Fitting a nanobody to a mixed polar and hydrophobic site on UDP-N-acetylglucosamine kinase

This site on a UDP-N-acetylglucosamine kinase from the Terrabacteria group asks a binder to handle several chemistries at once. Its helices set methionine, valine and leucine among acidic and basic side chains, while the adjoining loops offer hydroxyls and backbone groups. The problem is to cover the greasy patches without leaving polar atoms stranded. The structures and binding effects described here all come from computation, and none has been measured.

The target sequence, possibly one domain of the enzyme, is: MKNKGYEVQLALIATKPELSYLSTLIRYEELYILNPNQARATPKEHHDFIVNHLVDNTRQLEELAIFERIQIYQRDRSCVYDSKENTTSAAEVLQEYLFGKWSKVEEEMLKSGEERLKDLTNRNGC

The starting nanobody, of 118 residues, is: QVQLQESGGGLVQAGGSLRLSCAASGTSISIYSMGWYRQAPGKERELVAGIDSGGIMIYADSVKSRFTISRDNAKNTVYLQMNSLKPEDTAVYYCAADDRRYPDDEYWGQGTQVTVSS

A model of the two together, with the target as the first chain:
């Protein structure tokens, strides 16, 4: 049996980077209240670097044609992309999930979380 | 057709707890962003807790550390655990869902009353 390709499953978290980053900032400020000496902030540049590289790396893997099939799943194992069933590239689907349209609930989550972060930073004296 | 049905509201004494449920039918909620909203008399509806399709949870400052949103995709249900309830938490609570692919198609439950007595 000759198998020249591999299948890749990306367990993608379909979360907007702004929500993900906001969540890390809120956690930092919550930990800072409890123990300022152990709180650690995730730099925005590091978070953006990881997220942006995910799309670019996926595009490069597609261009190399190493994999016979690429599937993108959410955490609950629902499949949101399958390269054997779609003509659109996996990198484009990933880019739409990370950087594309926002739902109304997601926009309101962002607004609510920004207000919470503002309250937390004021309480901590920032 | 997506339908959302809230349950679990009622009358509770201050300091008490309630768990709201939002059962969905007509679609799997796994790719939706889900939110719990509340509206007190004379006030605008506000998001109190949200969970996006990726599992990130965001809470309003007014309910921080007291409320917990969760999702059970196997039961197609979203929950709001409400602890340490205060009279100012009295409101009609609504469950809402939407999907990025169809941002103009948002779905709302009918609401469930939560009343917190002093």

Numbering runs sequentially along each chain, with no antibody scheme. Every mutation is in the nanobody, and each mutant is compared with the baseline, the best design up to that point.

Tyr59Pro alters a CDR2 residue that only grazes the target's Ser112 and Arg116. It is expected to enhance affinity greatly, and the mutant becomes the baseline. Proline keeps just a light touch on Ser112. Elsewhere, the nanobody's Ile58 reaches target Gly113 and its Arg100 reaches target Trp102 and Ser103, while its Ser53 and Asn73 each lose a hydrogen bond. These contacts hardly explain so large a gain; proline may help by restraining the backbone.

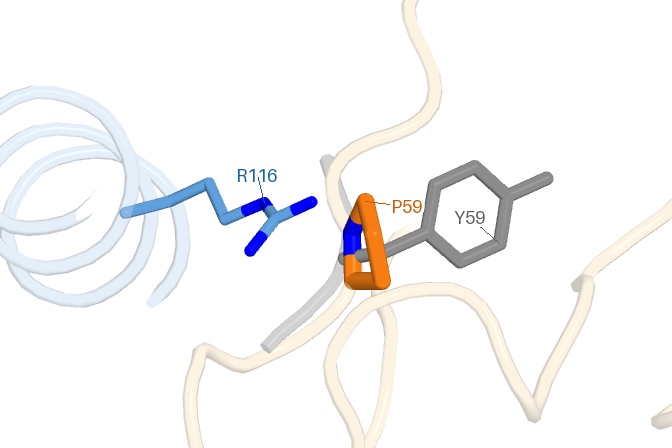
Tyr59Pro beside target Arg116, with the old side chain gray, the new one orange and target residues blue. Throughout, dashed lines are the polar contacts of just the one model drawn; the discussion ignores those that don't recur across predictions.

Ser33Phe, in CDR1, puts an aromatic ring in place of a small side chain resting against target Val105. A large reduction in affinity is expected. The mutant cannot be placed reliably on the target, so there are no new contacts to read, but the likeliest explanation is that the ring lacks room.

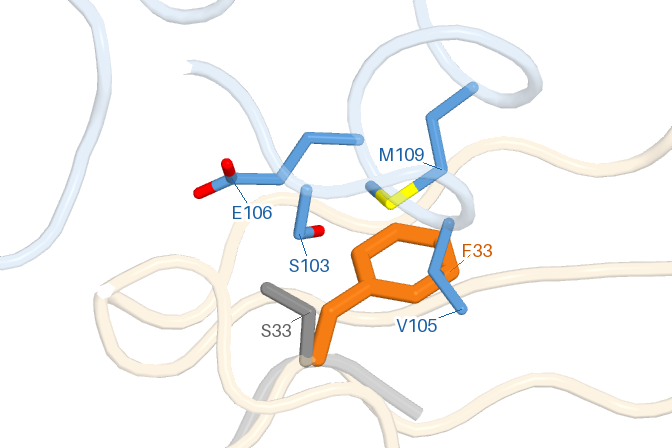
Ser33Phe laid onto the baseline pose, with target Ser103, Val105, Glu106 and Met109.

In CDR3, Asp98Tyr replaces an aspartate that lies against the target's Ser103 and Val105 and hydrogen-bonds to Ser103 and the backbone of Lys104 and Val105. This is expected to reduce affinity sharply, and no convincing complex emerges. The aspartate appears to cap the start of a target helix, where backbone NH groups need acceptors, a job poorly suited to a bulky phenol.

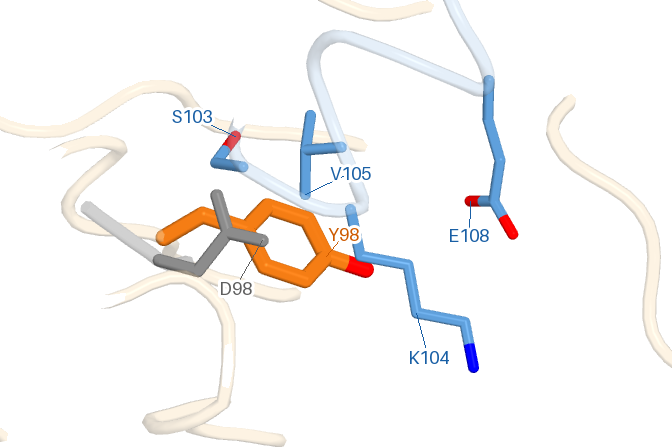
Asp98Tyr laid onto the baseline pose, with target Ser103, Lys104, Val105 and Glu108.

Asp98Glu lengthens the same side chain by a methylene, at its hydrogen bonds to target Ser103, Lys104 and Val105. The expected effect is reduced affinity. Glutamate keeps those bonds and adds packing against Lys104, but the nanobody's Ile31, Ile58 and Arg100 each lose a contact, even as CDR2 gains hydrogen bonds. Perhaps the longer arm can cap the helix only by shifting the rest of the interface.

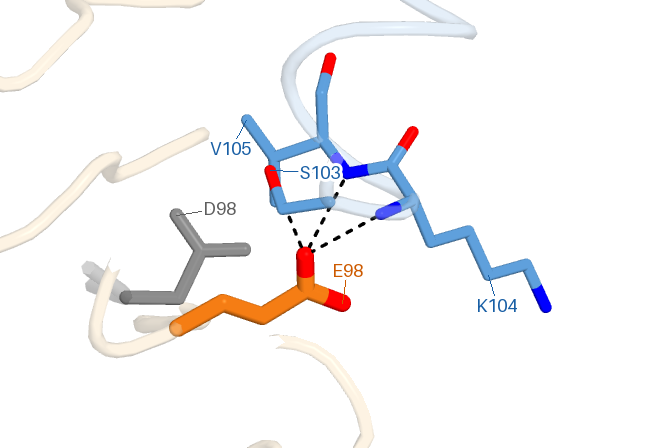
Asp98Glu with target Ser103, Lys104 and Val105.

Ser53Tyr enlarges a CDR2 residue that sits at the edge of contact with target Ala14, Arg75 and Tyr97. The mutation is expected to enhance affinity and joins Pro59 in the baseline. The ring settles against the target's Thr15, Tyr97 and Glu106, the side chain hydrogen-bonds to Lys16 and the backbone of Tyr97, and the main chain bonds to Gln74. Tyrosine seems to fill a space that serine left empty while satisfying the polar groups around it.

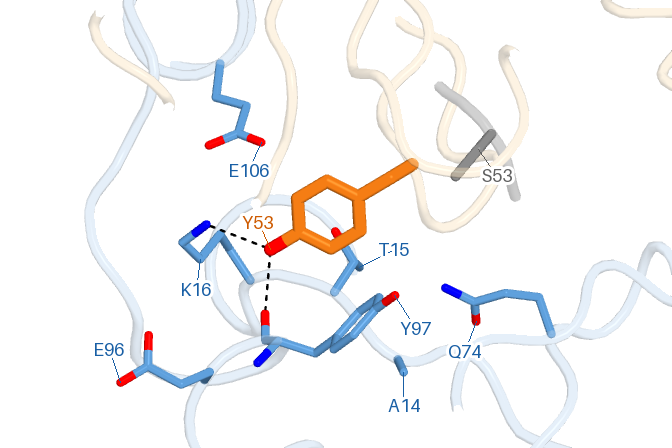
Ser53Tyr with target Thr15, Lys16, Gln74, Tyr97 and Glu106.

Gly50Arg adds a long, charged side chain to CDR2 where glycine just brushes target Met109. Affinity is expected to fall steeply, and the model finds no dependable binding orientation. Although the target helix carries several glutamates, arginine would probably crowd the methionine before it could profit from them.

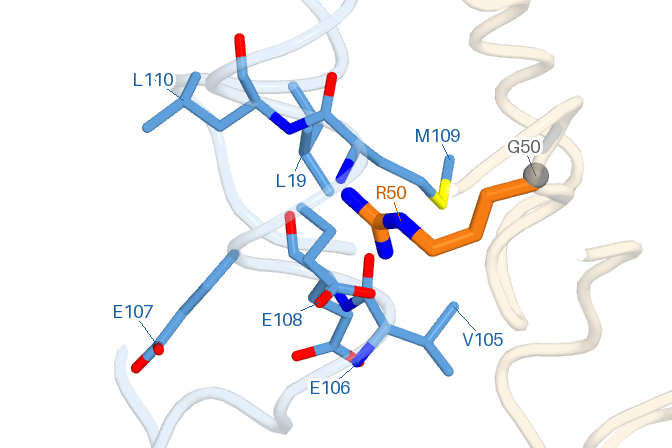
Gly50Arg laid onto the baseline pose, with target Leu19, Val105, Glu106, Glu108 and Met109.

Tyr53Phe removes the hydroxyl from the ring that lies on target Thr15, Tyr97 and Glu106 and bonds to Lys16 and the Tyr97 backbone. That is expected to reduce affinity. Phenylalanine loses both side-chain hydrogen bonds and now lies against the target's Ala14, Val80 and Tyr97, keeping the main-chain bond to Gln74. The hydroxyl evidently helps to hold the ring in place.

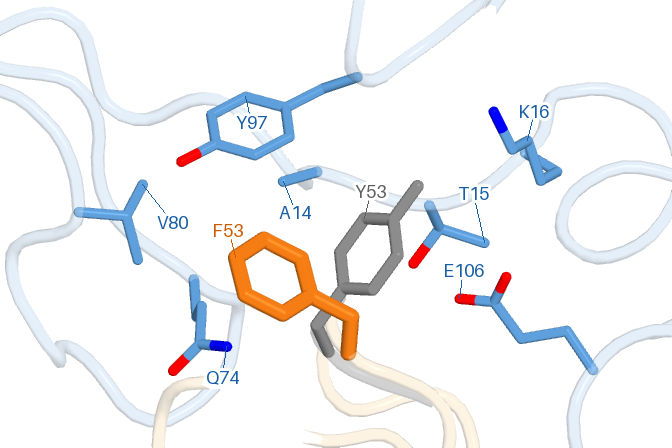
Tyr53Phe with target Ala14, Lys16, Gln74, Val80 and Tyr97.

The CDR3 mutation Asp104Trp changes a residue that forms a salt bridge with target Lys101. Reduced affinity is expected here. The indole makes only glancing contact with the lysine, so a charge pair appears to have been traded for almost no packing.

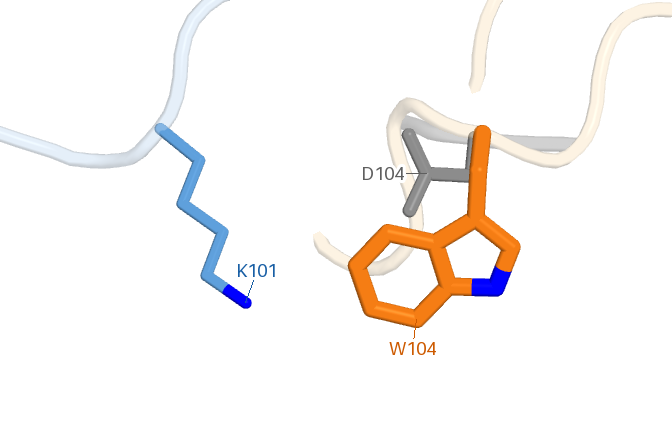
Asp104Trp with target Lys101.

Ile58Leu moves the branch point of a CDR2 side chain that leans on target Met109. Affinity is expected to stay about the same, and the baseline keeps isoleucine. Leucine retains the methionine contact and also reaches target Ser23, which suggests that either aliphatic shape can cover this patch.

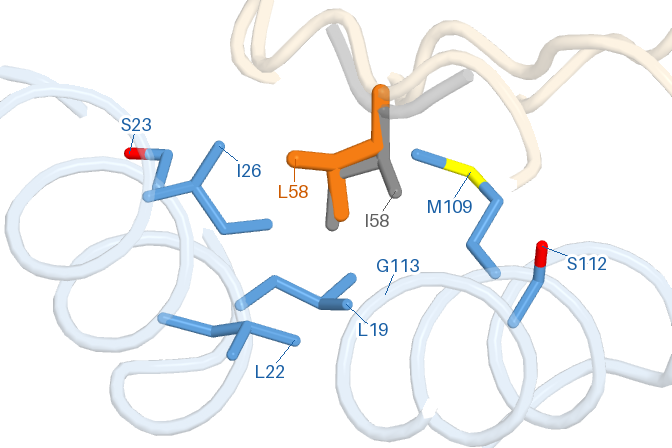
Ile58Leu with target Leu19, Leu22, Ser23 and Met109.

Ile56Leu makes the same exchange at a CDR2 residue nestled against target Ile13, Ser20 and Ser23. This mutant is expected to have reduced affinity. Leucine keeps Ser23 but swaps the other partners for the target's Thr15, Leu19 and Arg75, and the nanobody's Ser33 loses its hydrogen bond to target Glu106. Isoleucine's particular shape may set how the loop sits.

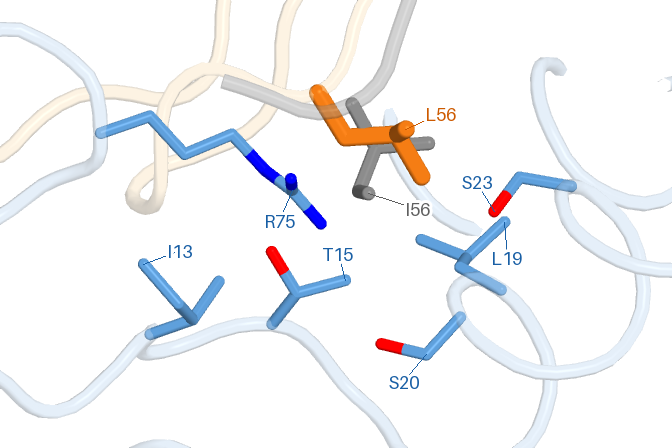
Ile56Leu with target Ile13, Thr15, Leu19, Ser20, Ser23 and Arg75.

Asp98Leu substitutes a hydrocarbon of similar size for the aspartate, which in this baseline bonds to target Ser103 and the backbone of Val105. The change is expected to reduce affinity severely. Leucine touches the target's Ser103, Lys104 and Val105 but can form no side-chain hydrogen bonds. Taken with tyrosine and glutamate, this suggests that the carboxylate matters most and its reach matters too.

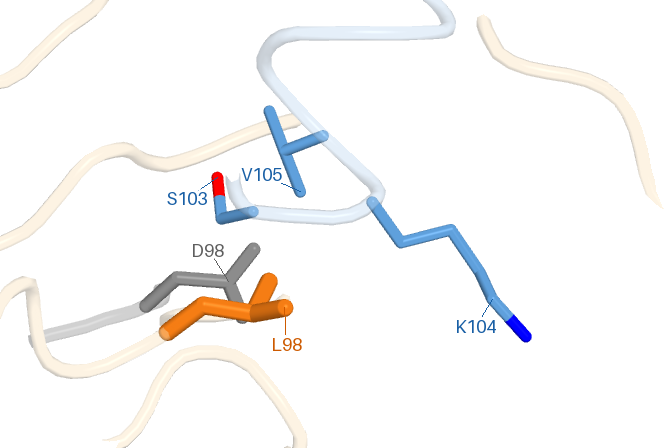
Asp98Leu with target Ser103, Lys104 and Val105.

Ile51Leu concerns a CDR2 residue in only marginal contact with target Met109. The expected reduction in affinity is large. Leucine is just as peripheral, so its own contacts offer no explanation. The nanobody's Ser33 does shift from target Glu106 to Ser103 and Val105, and its Ile56 leaves target Ser23, hinting that isoleucine supports the loop from within.

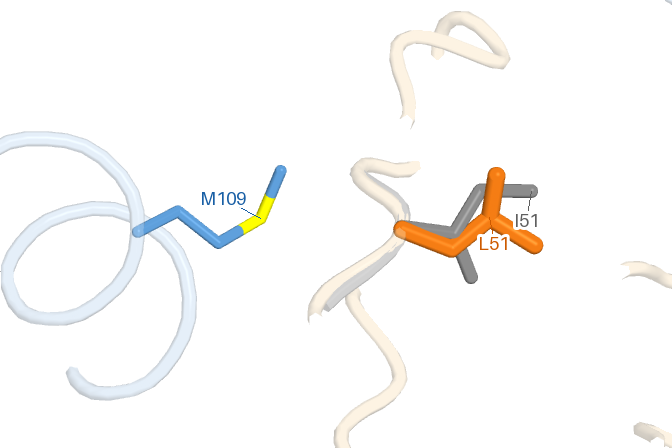
Ile51Leu with target Met109.

Tyr53Glu introduces a carboxylate where the tyrosine bonds to target Lys16 and rests on Thr15, Tyr97 and Glu106. Affinity is expected to decline. Glutamate touches only target Ala14 and forms no salt bridge with the lysine. Losing the ring's packing and hydrogen bonds is the probable cause.

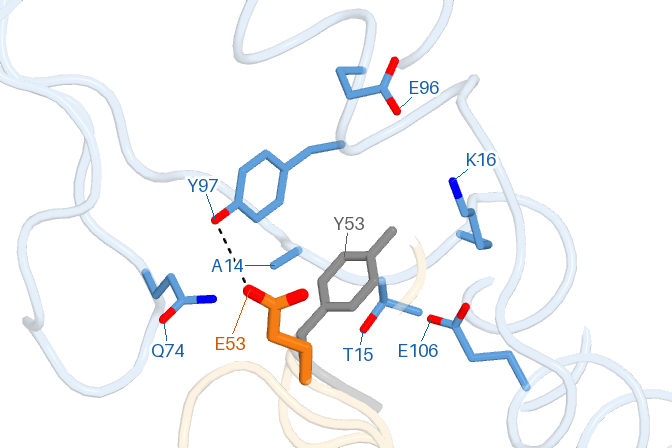
Tyr53Glu with target Ala14, Thr15, Lys16, Tyr97 and Glu106.

Ile56Pro brings a backbone-constraining ring to the residue that contacts target Ile13, Ser20 and Ser23. It is expected to reduce affinity drastically, and the position of the nanobody on the target becomes uncertain. Proline may distort CDR2 and, like leucine, fail to reproduce isoleucine's fit.

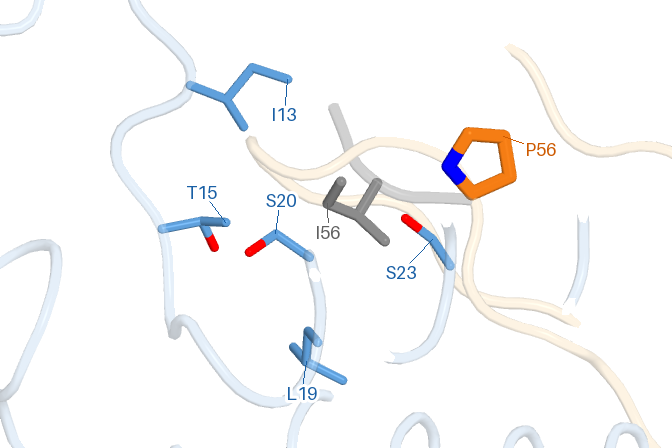
Ile56Pro laid onto the baseline pose, with target Ile13, Thr15, Leu19, Ser20 and Ser23.

Asp52Val exchanges a CDR2 aspartate that hydrogen-bonds to target Thr15 and packs against Thr15, Leu19 and Met109. A marked reduction in affinity is the expected result. Valine still touches Thr15 and Met109 but gives up the hydrogen bond and the Leu19 contact. Despite the hydrophobic neighbours, the threonine hydroxyl seems to need a polar partner.

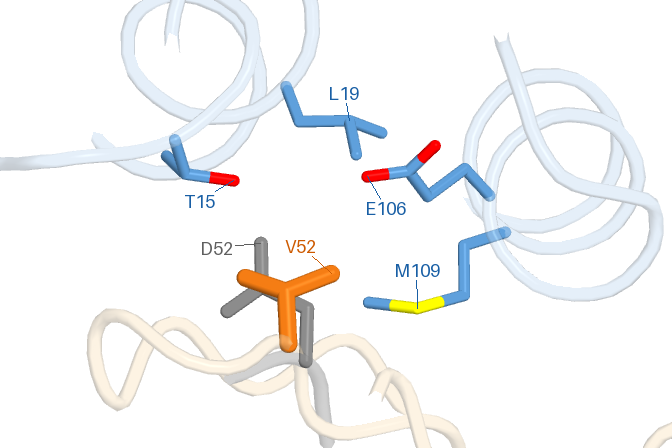
Asp52Val with target Thr15, Leu19, Glu106 and Met109.

Tyr53Gln offers a neutral amide in place of the phenol that engages target Thr15, Lys16, Tyr97 and Glu106. The mutation is expected to reduce affinity. Glutamine, like glutamate, contacts only target Ala14, so charge alone is unlikely to explain the glutamate result. With phenylalanine also falling short, the site appears to need ring and hydroxyl together.

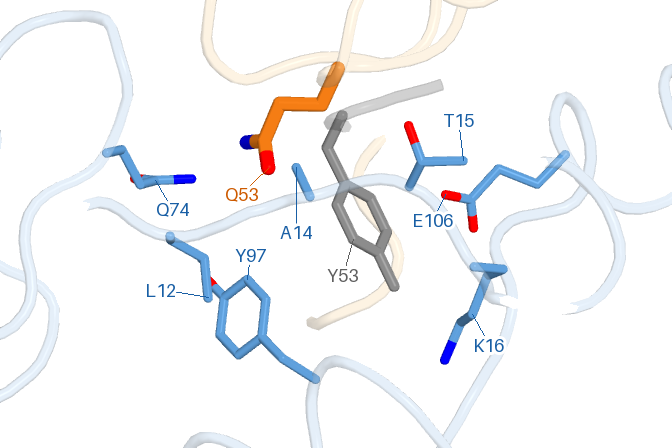
Tyr53Gln with target Ala14, Thr15, Lys16, Tyr97 and Glu106.

Gly54Leu adds a side chain at a CDR2 position that skims target Ile13, Ala14, Thr15 and Gln74. Affinity is expected to drop substantially. Leucine does pack against the target's Ile13, Ala14, Thr15 and Arg75, but the nanobody's Ser33 loses target Glu106 and its Asp52 loses target Leu19. The added bulk may displace the loop, or the turn may need backbone angles that glycine adopts most easily.

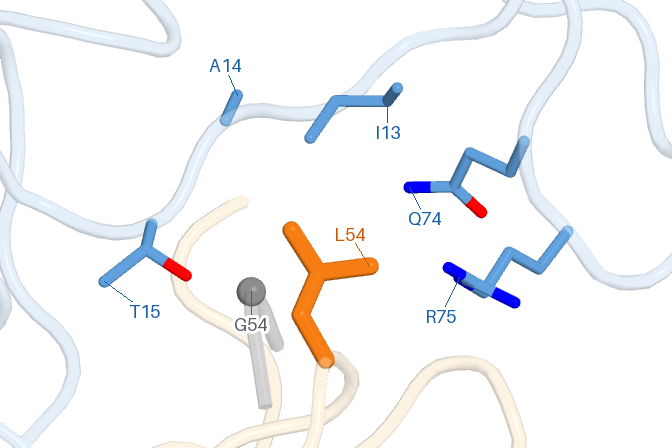
Gly54Leu with target Ile13, Ala14, Thr15, Gln74 and Arg75.

The best design overall is Ser53Tyr/Tyr59Pro. It is expected to have much higher affinity than the starting nanobody, although its modelled interface carries only moderate confidence.

Its sequence is: QVQLQESGGGLVQAGGSLRLSCAASGTSISIYSMGWYRQAPGKERELVAGIDYGGIMIPADSVKSRFTISRDNAKNTVYLQMNSLKPEDTAVYYCAADDRRYPDDEYWGQGTQVTVSS

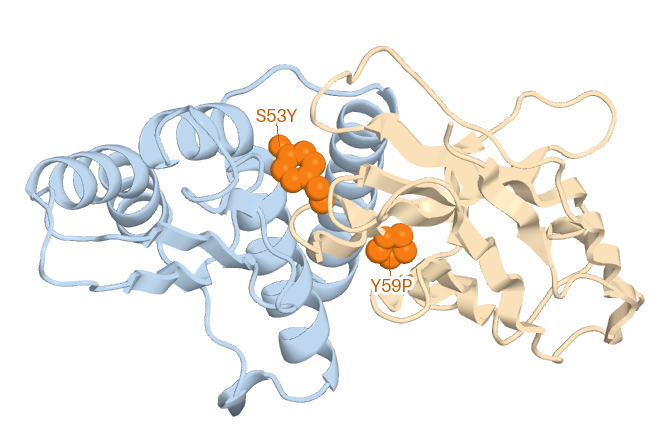
The final complex, with the target pale blue, the nanobody pale orange and the side chains that differ from the start as orange spheres.

The predictions favor a binder that places short polar side chains precisely. Nanobody Asp98 serves the target's Ser103 and the adjoining helix backbone, Asp52 pairs with target Thr15, and Asp104 with target Lys101. Position 53 does best with tyrosine, whose ring packs against target Tyr97 while its hydroxyl reaches Lys16. Position 56 prefers isoleucine, whereas position 58 accepts isoleucine or leucine over target Met109. Proline at 59 and isoleucine at 51 are favored despite little direct contact, possibly because they shape CDR2. Framework contacts, from Tyr37 and Leu47 to target Glu108 and from Asp61 and Lys64 to target Arg116 and Asp119, complete the modelled interface but remain untested.

The changes to avoid, on these predictions, are bulk at Ser33, Gly50 or Gly54, proline at 56, a longer side chain at 98, and hydrophobic replacements for the three aspartates at 52, 98 and 104. Extra packing appears to pay on this target only where there is room for it and the polar groups keep their partners.